Student: A tryptophan, the only one in its chain, sits on a strand of our target, the UPF0235 protein EU538_03895 from a Thorarchaeota archaeon. The binder is a nanobody, and numbering runs sequentially along each chain, with no antibody scheme.

The target sequence is: MIDEAIWKGDAGTFVRVVVKTQSREEELIAGVLPRFVEINLHSPARKGKANKELLKRFSDVVGCMMSEIAIASGHKSPEKILLIAGRDAEEIREILLENV

The starting nanobody is: QVQLQESGGGLVQAGGSLRLSCAASERNDNLSLMGWFRQGPGKEREFAAAISWSEGDTYYADSVKGRFTISRDNDKNTVYLQMNSLKPDDTAVYYCAAIVDVRLPGSPPLPIYDYWGQGTQVTVSS

The predicted pose of the binder on its target:
């Protein structure tokens, strides 16, 4: 059972996130906690708007193309798991921590 | 436990088409994402395409956008990759991958497992 925020699988690096929609906070990353990364999104949680913003802004932060990131789980939930194809977990952890 | 079986690979001329299939050996209500990775000669394995199981959202690597189309048949636990306008650079072993998300009542999403097929060879001749 995986209870980490960031871990490596064969497909790439997985990141467990908890998303707050309609946030007024400018910074995407609110915190990197042991079991999840807190995320602020401006968009509402409707018609995939929050998911699109999440993928765009998260890819910008970690320095990958949007084509390299997917929502692996939790499309309709504030609790999601992202897959970043081909990246190393420790690298991603360092980047997220630098952008809190 | 999920076992994945790819089929549909083969030899094709540049400009041609192939359709890959990947069937999961068991029904798994927690199937979340299925897709395809590929590894060309002397290259690292790279993402090609994926589809979310419940929403049908599709994800494509830039190198295949517009040429490849991923689709699913939820009743058969099967994904398909329609590959059109094939190029020699598309030559690779194509691996099916599946991600299973186990959800327990009253719990947040828990472990994600990624499962892999054995791969199917696609060769595009010039």
């Amino acid at each position: 059972m995986i209870d980490e925020a960031i871990w490596k699988g064969d497909a790439g690096t997985f990141v467990r996130v908890v998303v707050k929609t309609q946030s007024r906070e400018e910074e995407l990353i609110a915190g990197v906690l042991p079991r999840f990364v807190e995320i602020n999104l401006h968009s509402p949680a409707r018609k995939g708007k929050a998911n699109k913003e999440l993928l765009k802004r998260f890819s910008d932060v970690v320095g990958c193309m949007m084509s390299e990131i997917a929502i692996a789980s939790g499309h309709k939930s504030p609790e999601k798991i992202l897959l970043i194809a081909g990246r190393d977990a420790e690298e991603i952890r360092e980047i997220l921590l630098e952008n809190v | 436990q999920v076992q994945l079986q790819e089929s549909g690979g083969g030899l094709v001329q540049a400009g041609g088409s192939l359709r890959l299939s990947c069937a999961a050996s068991e029904r798994n209500d927690n199937l979340s994402l299925m897709g395809w990775f590929r590894q060309g000669p002397g290259k690292e394995r790279e993402f090609a395409a994926a589809i979310s199981w419940s929403e049908g959202d599709t994800y494509y690597a830039d190198s295949v956008k517009g040429r490849f189309t991923i689709s699913r048949d939820n009743d058969k636990n099967t994904v398909y990759l329609q590959m059109n306008s094939l190029k020699p650079d598309d030559t690779a072993v194509y691996y099916c991958a599946a991600i299973v998300d186990v959800r327990l009542p009253g719990s947040p999403p828990l472990p994600i497992y990624d499962y892999w097929g054995q791969g199917t060879q696609v060769t595009v001749s010039s």

How should I read each design?

Tutor: Compare it with the parent sequence, the best one so far, from which it is made. The structures and every rise or fall in binding are computed predictions, with no measurement to confirm them.

Student: What does Ser32Asn, in the binder's CDR1, do?

Tutor: Predicted binding is reduced. Ser32 hydrogen-bonds to the backbone of target Ala72, while the asparagine design cannot be placed reliably. A longer side chain may fit poorly so near the target's strand.

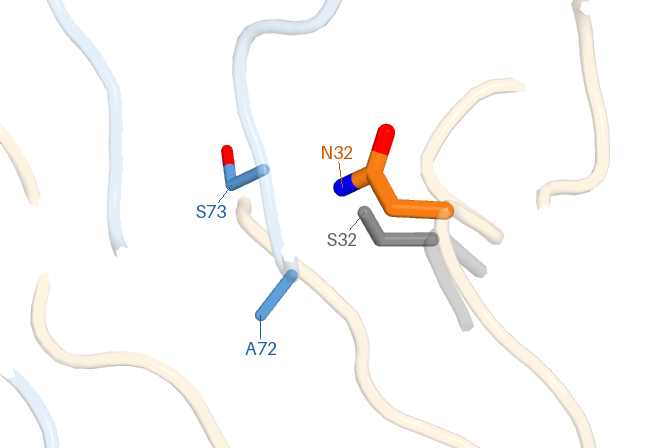
Ser32Asn is shown by target Ala72 and Ser73, with the old side chain gray, the new one orange and target residues blue. Only one of the repeated predictions is pictured each time, with dashes for its possible hydrogen bonds; the description keeps to bonds found in a majority of the models.

Student: And Leu110Arg, in CDR3?

Tutor: This design is expected to be a stronger binder and becomes the parent sequence. Leucine rests against target Met1, whereas arginine lies against target Ile2 and Trp7 and hydrogen-bonds to the Asp3 backbone. Its long stem and polar tip plausibly suit that mixed surface. Binder Pro109 also gains contact with target Glu4 and a backbone hydrogen bond to target Arg16.

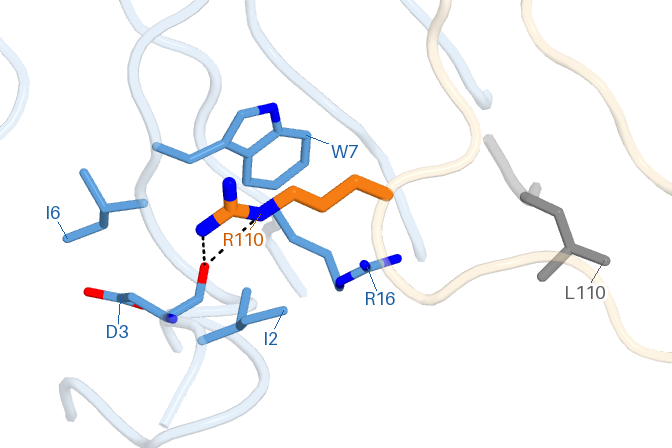
Leu110Arg appears with target Ile2, Asp3 and Trp7, the old binder overlaid on the new pose.

Student: What about Arg103Leu, in the same loop?

Tutor: A weaker binder is expected. Arg103 donates a hydrogen bond to target Ser73, which a leucine side chain cannot do. That loss may be why no dependable binding arrangement emerges.

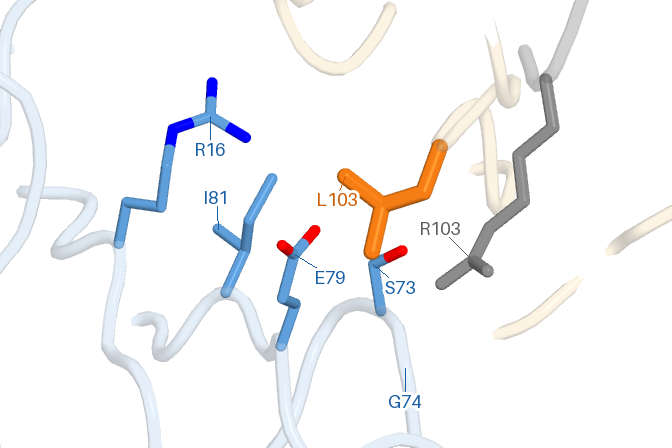
Arg103Leu is drawn with target Arg16, Ser73 and Glu79.

Student: How does Asp101Thr, also in CDR3, fare?

Tutor: It reduces predicted binding. Aspartate both touches and hydrogen-bonds to target Ser73, and threonine keeps only the touch. Binder Arg110 also loses target Asp3 and Trp7, and new contacts with target Met65 and Ser67 apparently fail to compensate.

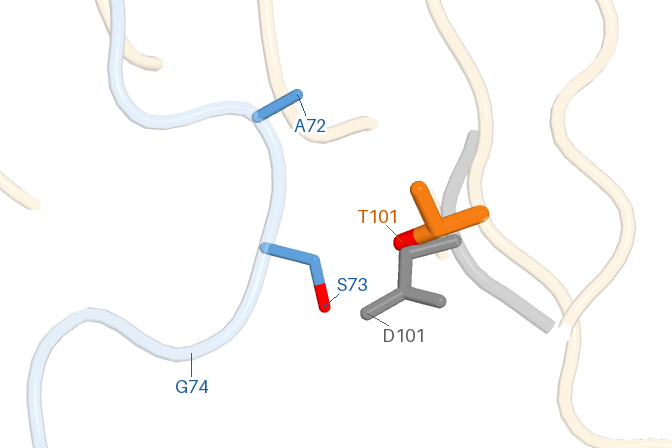
Asp101Thr is shown beside target Ala72, Ser73 and Gly74.

Student: And Asp101Asn?

Tutor: That is also expected to be a weaker binder. Asparagine is close to aspartate in shape and could in principle keep the bond to target Ser73, but its complex is too uncertain for contacts to explain the result.

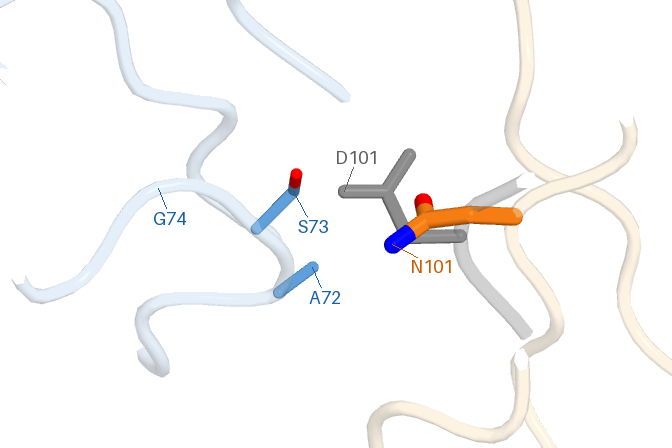
Asp101Asn appears near target Ala72, Ser73 and Gly74.

Student: Back in CDR1, what happens with Ser32Pro?

Tutor: Predicted binding is greatly reduced, and the nanobody has no clear placement. Proline lacks the hydroxyl that serine offers the backbone of target Ala72, and it constrains the loop. Taken with the asparagine result, this suggests a need for something small and polar.

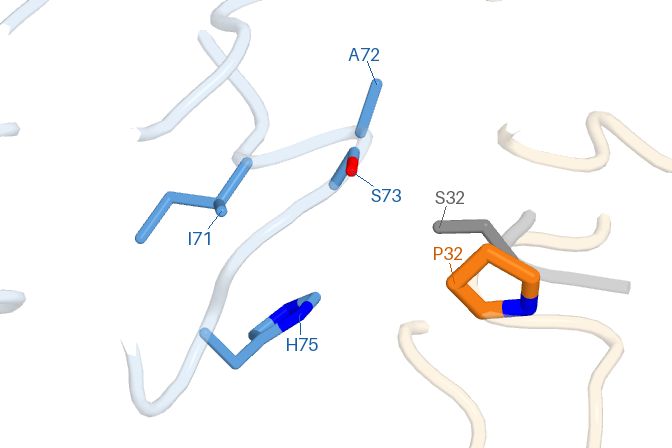
Ser32Pro is drawn with target Ile71, Ala72 and Ser73.

Student: What of Leu33His, next door?

Tutor: It is expected to be a much weaker binder. Leu33 covers target Ala70 and Ala72, whose methyl groups form a nonpolar patch. Histidine yields no trustworthy complex, perhaps because its polar ring is poorly matched to that patch.

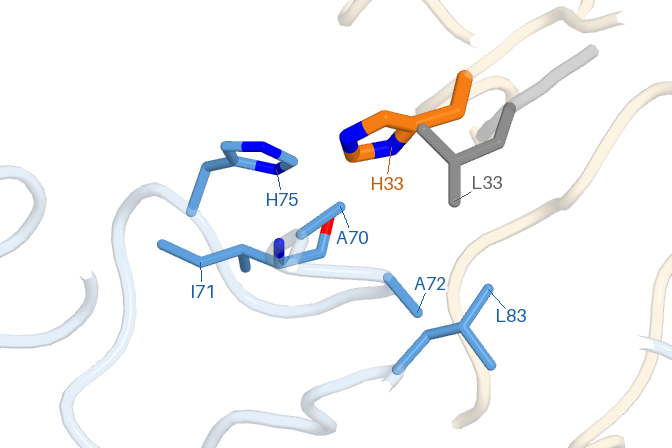
Leu33His is shown with target Ala70, Ala72, His75 and Leu83.

Student: What does Ile99Phe do in CDR3?

Tutor: Predicted binding is improved, and Phe99 joins Arg110 in the parent sequence. Isoleucine only grazes target Ala11, Phe14 and Ala72, while phenylalanine settles against Ala11, Phe14 and Leu83. The larger ring probably fills spare hydrophobic space. Binder Tyr59 also gains a hydrogen bond to target His75, though the bonds to target Asp3 and Arg16 from binder Arg110 and Pro109 disappear.

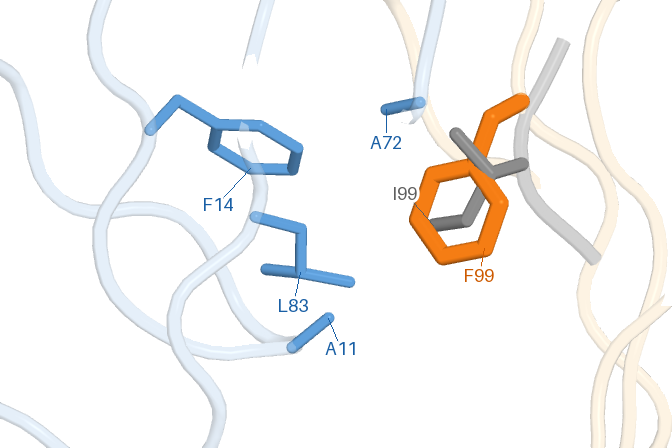
Ile99Phe appears among target Ala11, Phe14, Ala72 and Leu83.

Student: How about Tyr59Phe, in CDR2?

Tutor: Predicted binding is sharply reduced. Tyrosine leans on target Ala70 and hydrogen-bonds to His75. Phenylalanine touches that histidine but has no hydroxyl to bond with it. The nanobody shifts, and its Ser32 loses the bond to target Ala72, so the hydroxyl may help position the binder.

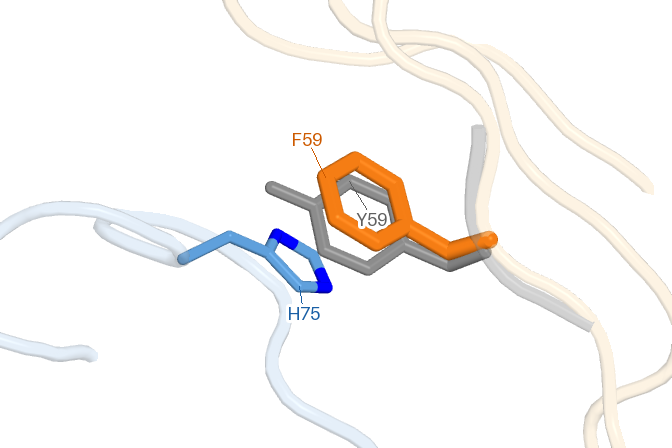
Tyr59Phe is shown with target His75, the old binder overlaid on the new pose.

Student: And Tyr59Val?

Tutor: A much weaker binder is expected, with no settled binding geometry. Valine has neither the ring nor the hydroxyl, so it probably cannot reproduce tyrosine's contacts with target Ala70 and His75.

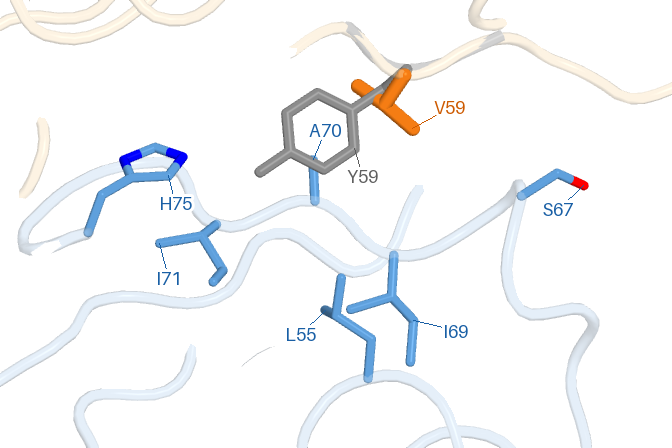
Tyr59Val is superimposed on the parent's pose near target Ala70, Ile71 and His75.

Student: What comes of Glu55Trp, also in CDR2?

Tutor: It greatly reduces predicted binding. Glu55 lies against target His75 and Lys76, where its negative charge may complement the lysine. Tryptophan removes that charge and adds bulk, and either could explain why the design does not dock convincingly.

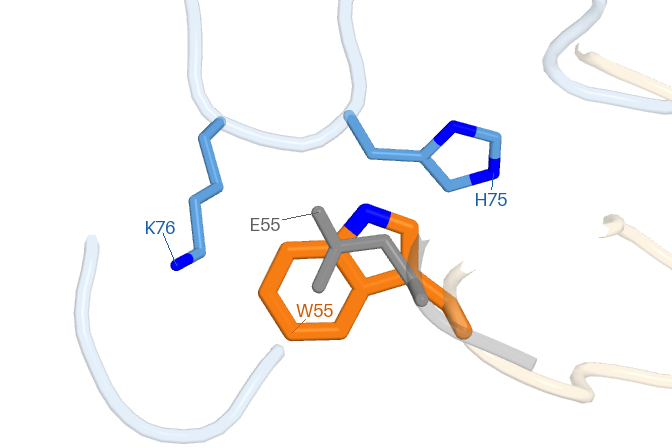
Glu55Trp is drawn beside target His75 and Lys76.

Student: Returning to CDR3, what about Asp101His?

Tutor: This is expected to be a stronger binder, so His101 is carried into the parent sequence. Like aspartate, histidine hydrogen-bonds to target Ser73, but the nanobody sits differently. Binder Leu33, Phe37 and Glu44 gain contacts with target His75, Ala70 and Glu68, respectively, while others go, including binder Phe37 with target Ala11. The benefit may come from this wider rearrangement.

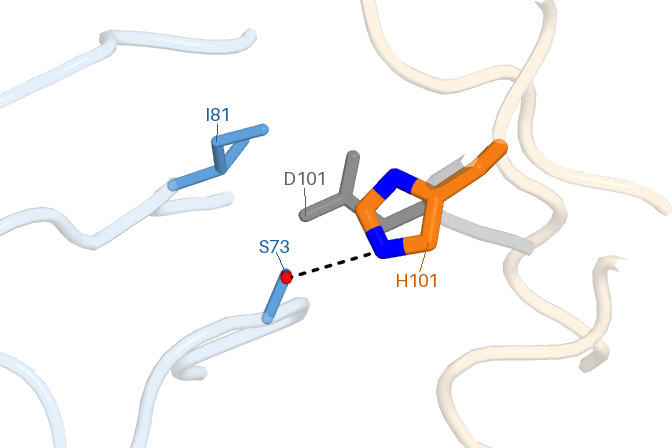
Asp101His appears with target Ser73 and Ile81.

Student: What does Pro111Arg do, further along CDR3?

Tutor: Predicted binding is much reduced. Proline nestles against target Trp7, Arg16 and Ile81. Arginine keeps Trp7 but trades the other two for target Ile2 and a hydrogen bond to the Asp3 backbone. The binder moves, and its Leu33, Phe37 and Glu44 lose their new contacts. Proline's compact, rigid ring may hold the loop in a useful shape.

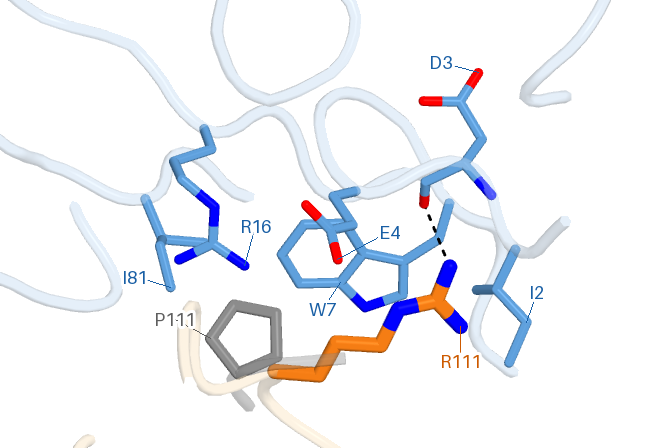
Pro111Arg is shown with target Ile2, Asp3, Trp7, Arg16 and Ile81.

Student: And Pro109Lys, close by?

Tutor: The design is expected to be a far weaker binder. Pro109 only brushes target Glu4, while lysine meets target Arg16 and forms a salt bridge with Glu79. Yet the binder shifts and loses those same three contacts. Proline may matter here for loop shape, and a new salt bridge need not mean a better interface overall.

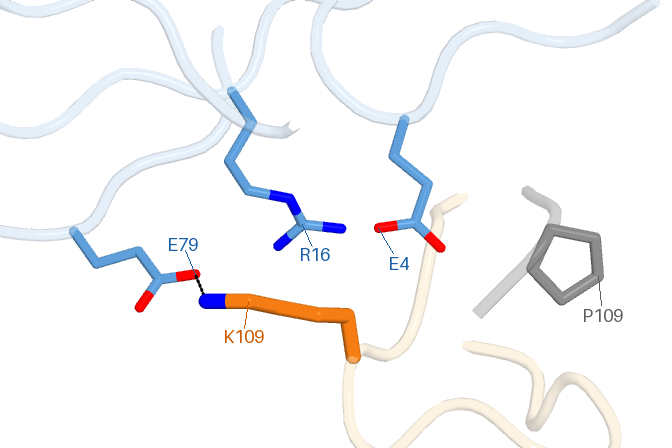
Pro109Lys appears with target Glu4, Arg16 and Glu79, the old binder overlaid on the new pose.

Student: How does His101Glu turn out?

Tutor: Predicted binding is greatly reduced. Both side chains hydrogen-bond to target Ser73, so that bond cannot explain the difference. With glutamate, binder Leu33, Phe37 and Glu44 lose the contacts that arrive with histidine, which supports the idea that histidine favors a better overall fit.

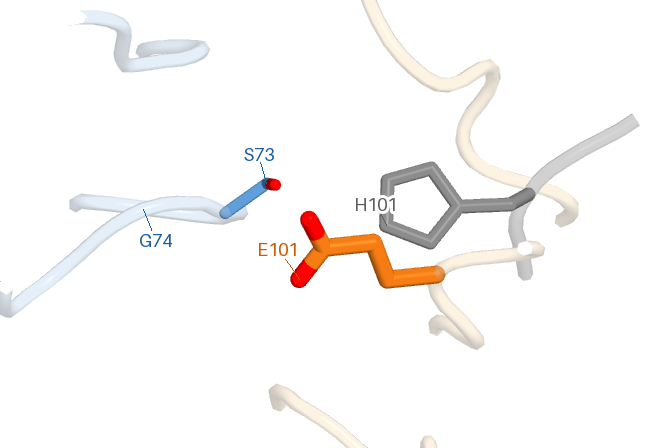
His101Glu is drawn next to target Ser73 and Gly74.

Student: What about Phe99His, in the same loop?

Tutor: A far weaker binder is expected. In the parent sequence, Phe99 presses on target Phe14, Ala72 and Leu83, all nonpolar. Histidine is aromatic too, but smaller and more polar, and gives no reliable complex. Alongside isoleucine, it suggests that both size and hydrophobicity matter here.

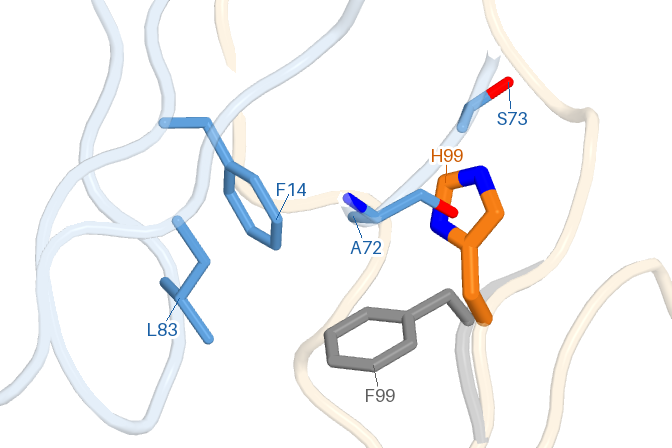
Phe99His is superimposed on the parent's pose among target Phe14, Ala72 and Leu83.

Student: And Asp114Ile, near the end of CDR3?

Tutor: Predicted binding is strongly reduced, and the binder's position becomes uncertain. Asp114 touches target Gly9, Asp10 and Phe14 and hydrogen-bonds to the backbone of Asp10 and Ala11. Isoleucine removes a negative charge close to target Asp10, but its side chain cannot make those bonds, which probably outweigh the repulsion.

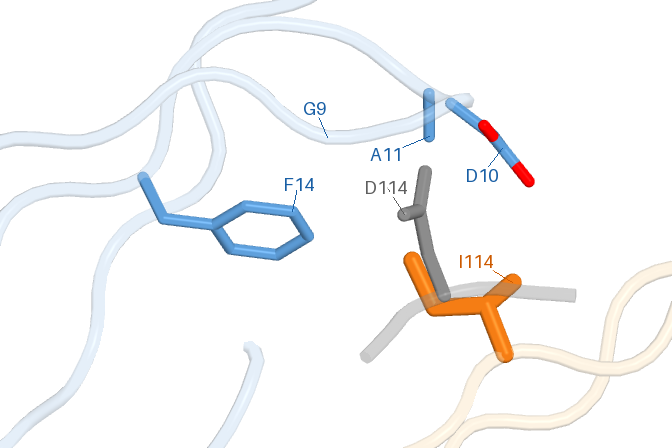
Asp114Ile is shown with target Gly9, Asp10, Ala11 and Phe14.

Student: Which design is best overall?

Tutor: The one combining the replacements Leu110Arg, Ile99Phe and Asp101His. It is expected to be a much stronger binder than the starting nanobody, and its interface is modelled with confidence.

Its sequence is: QVQLQESGGGLVQAGGSLRLSCAASERNDNLSLMGWFRQGPGKEREFAAAISWSEGDTYYADSVKGRFTISRDNDKNTVYLQMNSLKPDDTAVYYCAAFVHVRLPGSPPRPIYDYWGQGTQVTVSS

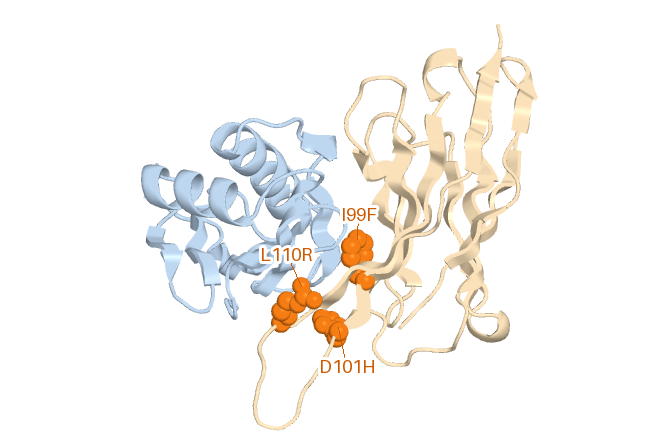
The whole final complex has the target in pale blue, the binder in pale orange and the side chains from Ile99Phe, Asp101His and Leu110Arg as orange spheres.

Student: So what does this target want from a binder?

Tutor: The predictions favor nonpolar cover for its strands, with hydrogen bonds around it. In CDR3, that means a large hydrophobic ring at 99 against target Phe14, Ala72 and Leu83, histidine at 101 by target Ser73, and aspartate at 114 for the backbone of target Asp10 and Ala11. Binder Arg110, Pro111 and Ile112 gather on target Trp7, although no replacement tests Ile112. In the other loops, they favor a small serine at 32 and a nonpolar leucine at 33 by target Ala72, tyrosine at 59 by target His75, and glutamate over tryptophan at 55.

They argue against putting polar rings at 33 or 99, removing the hydroxyl at 32 or 59, making Arg103 or Asp114 hydrophobic, and exchanging the prolines at 109 and 111 for long, charged side chains. A new local contact appears to help only when the rest of the interface still fits.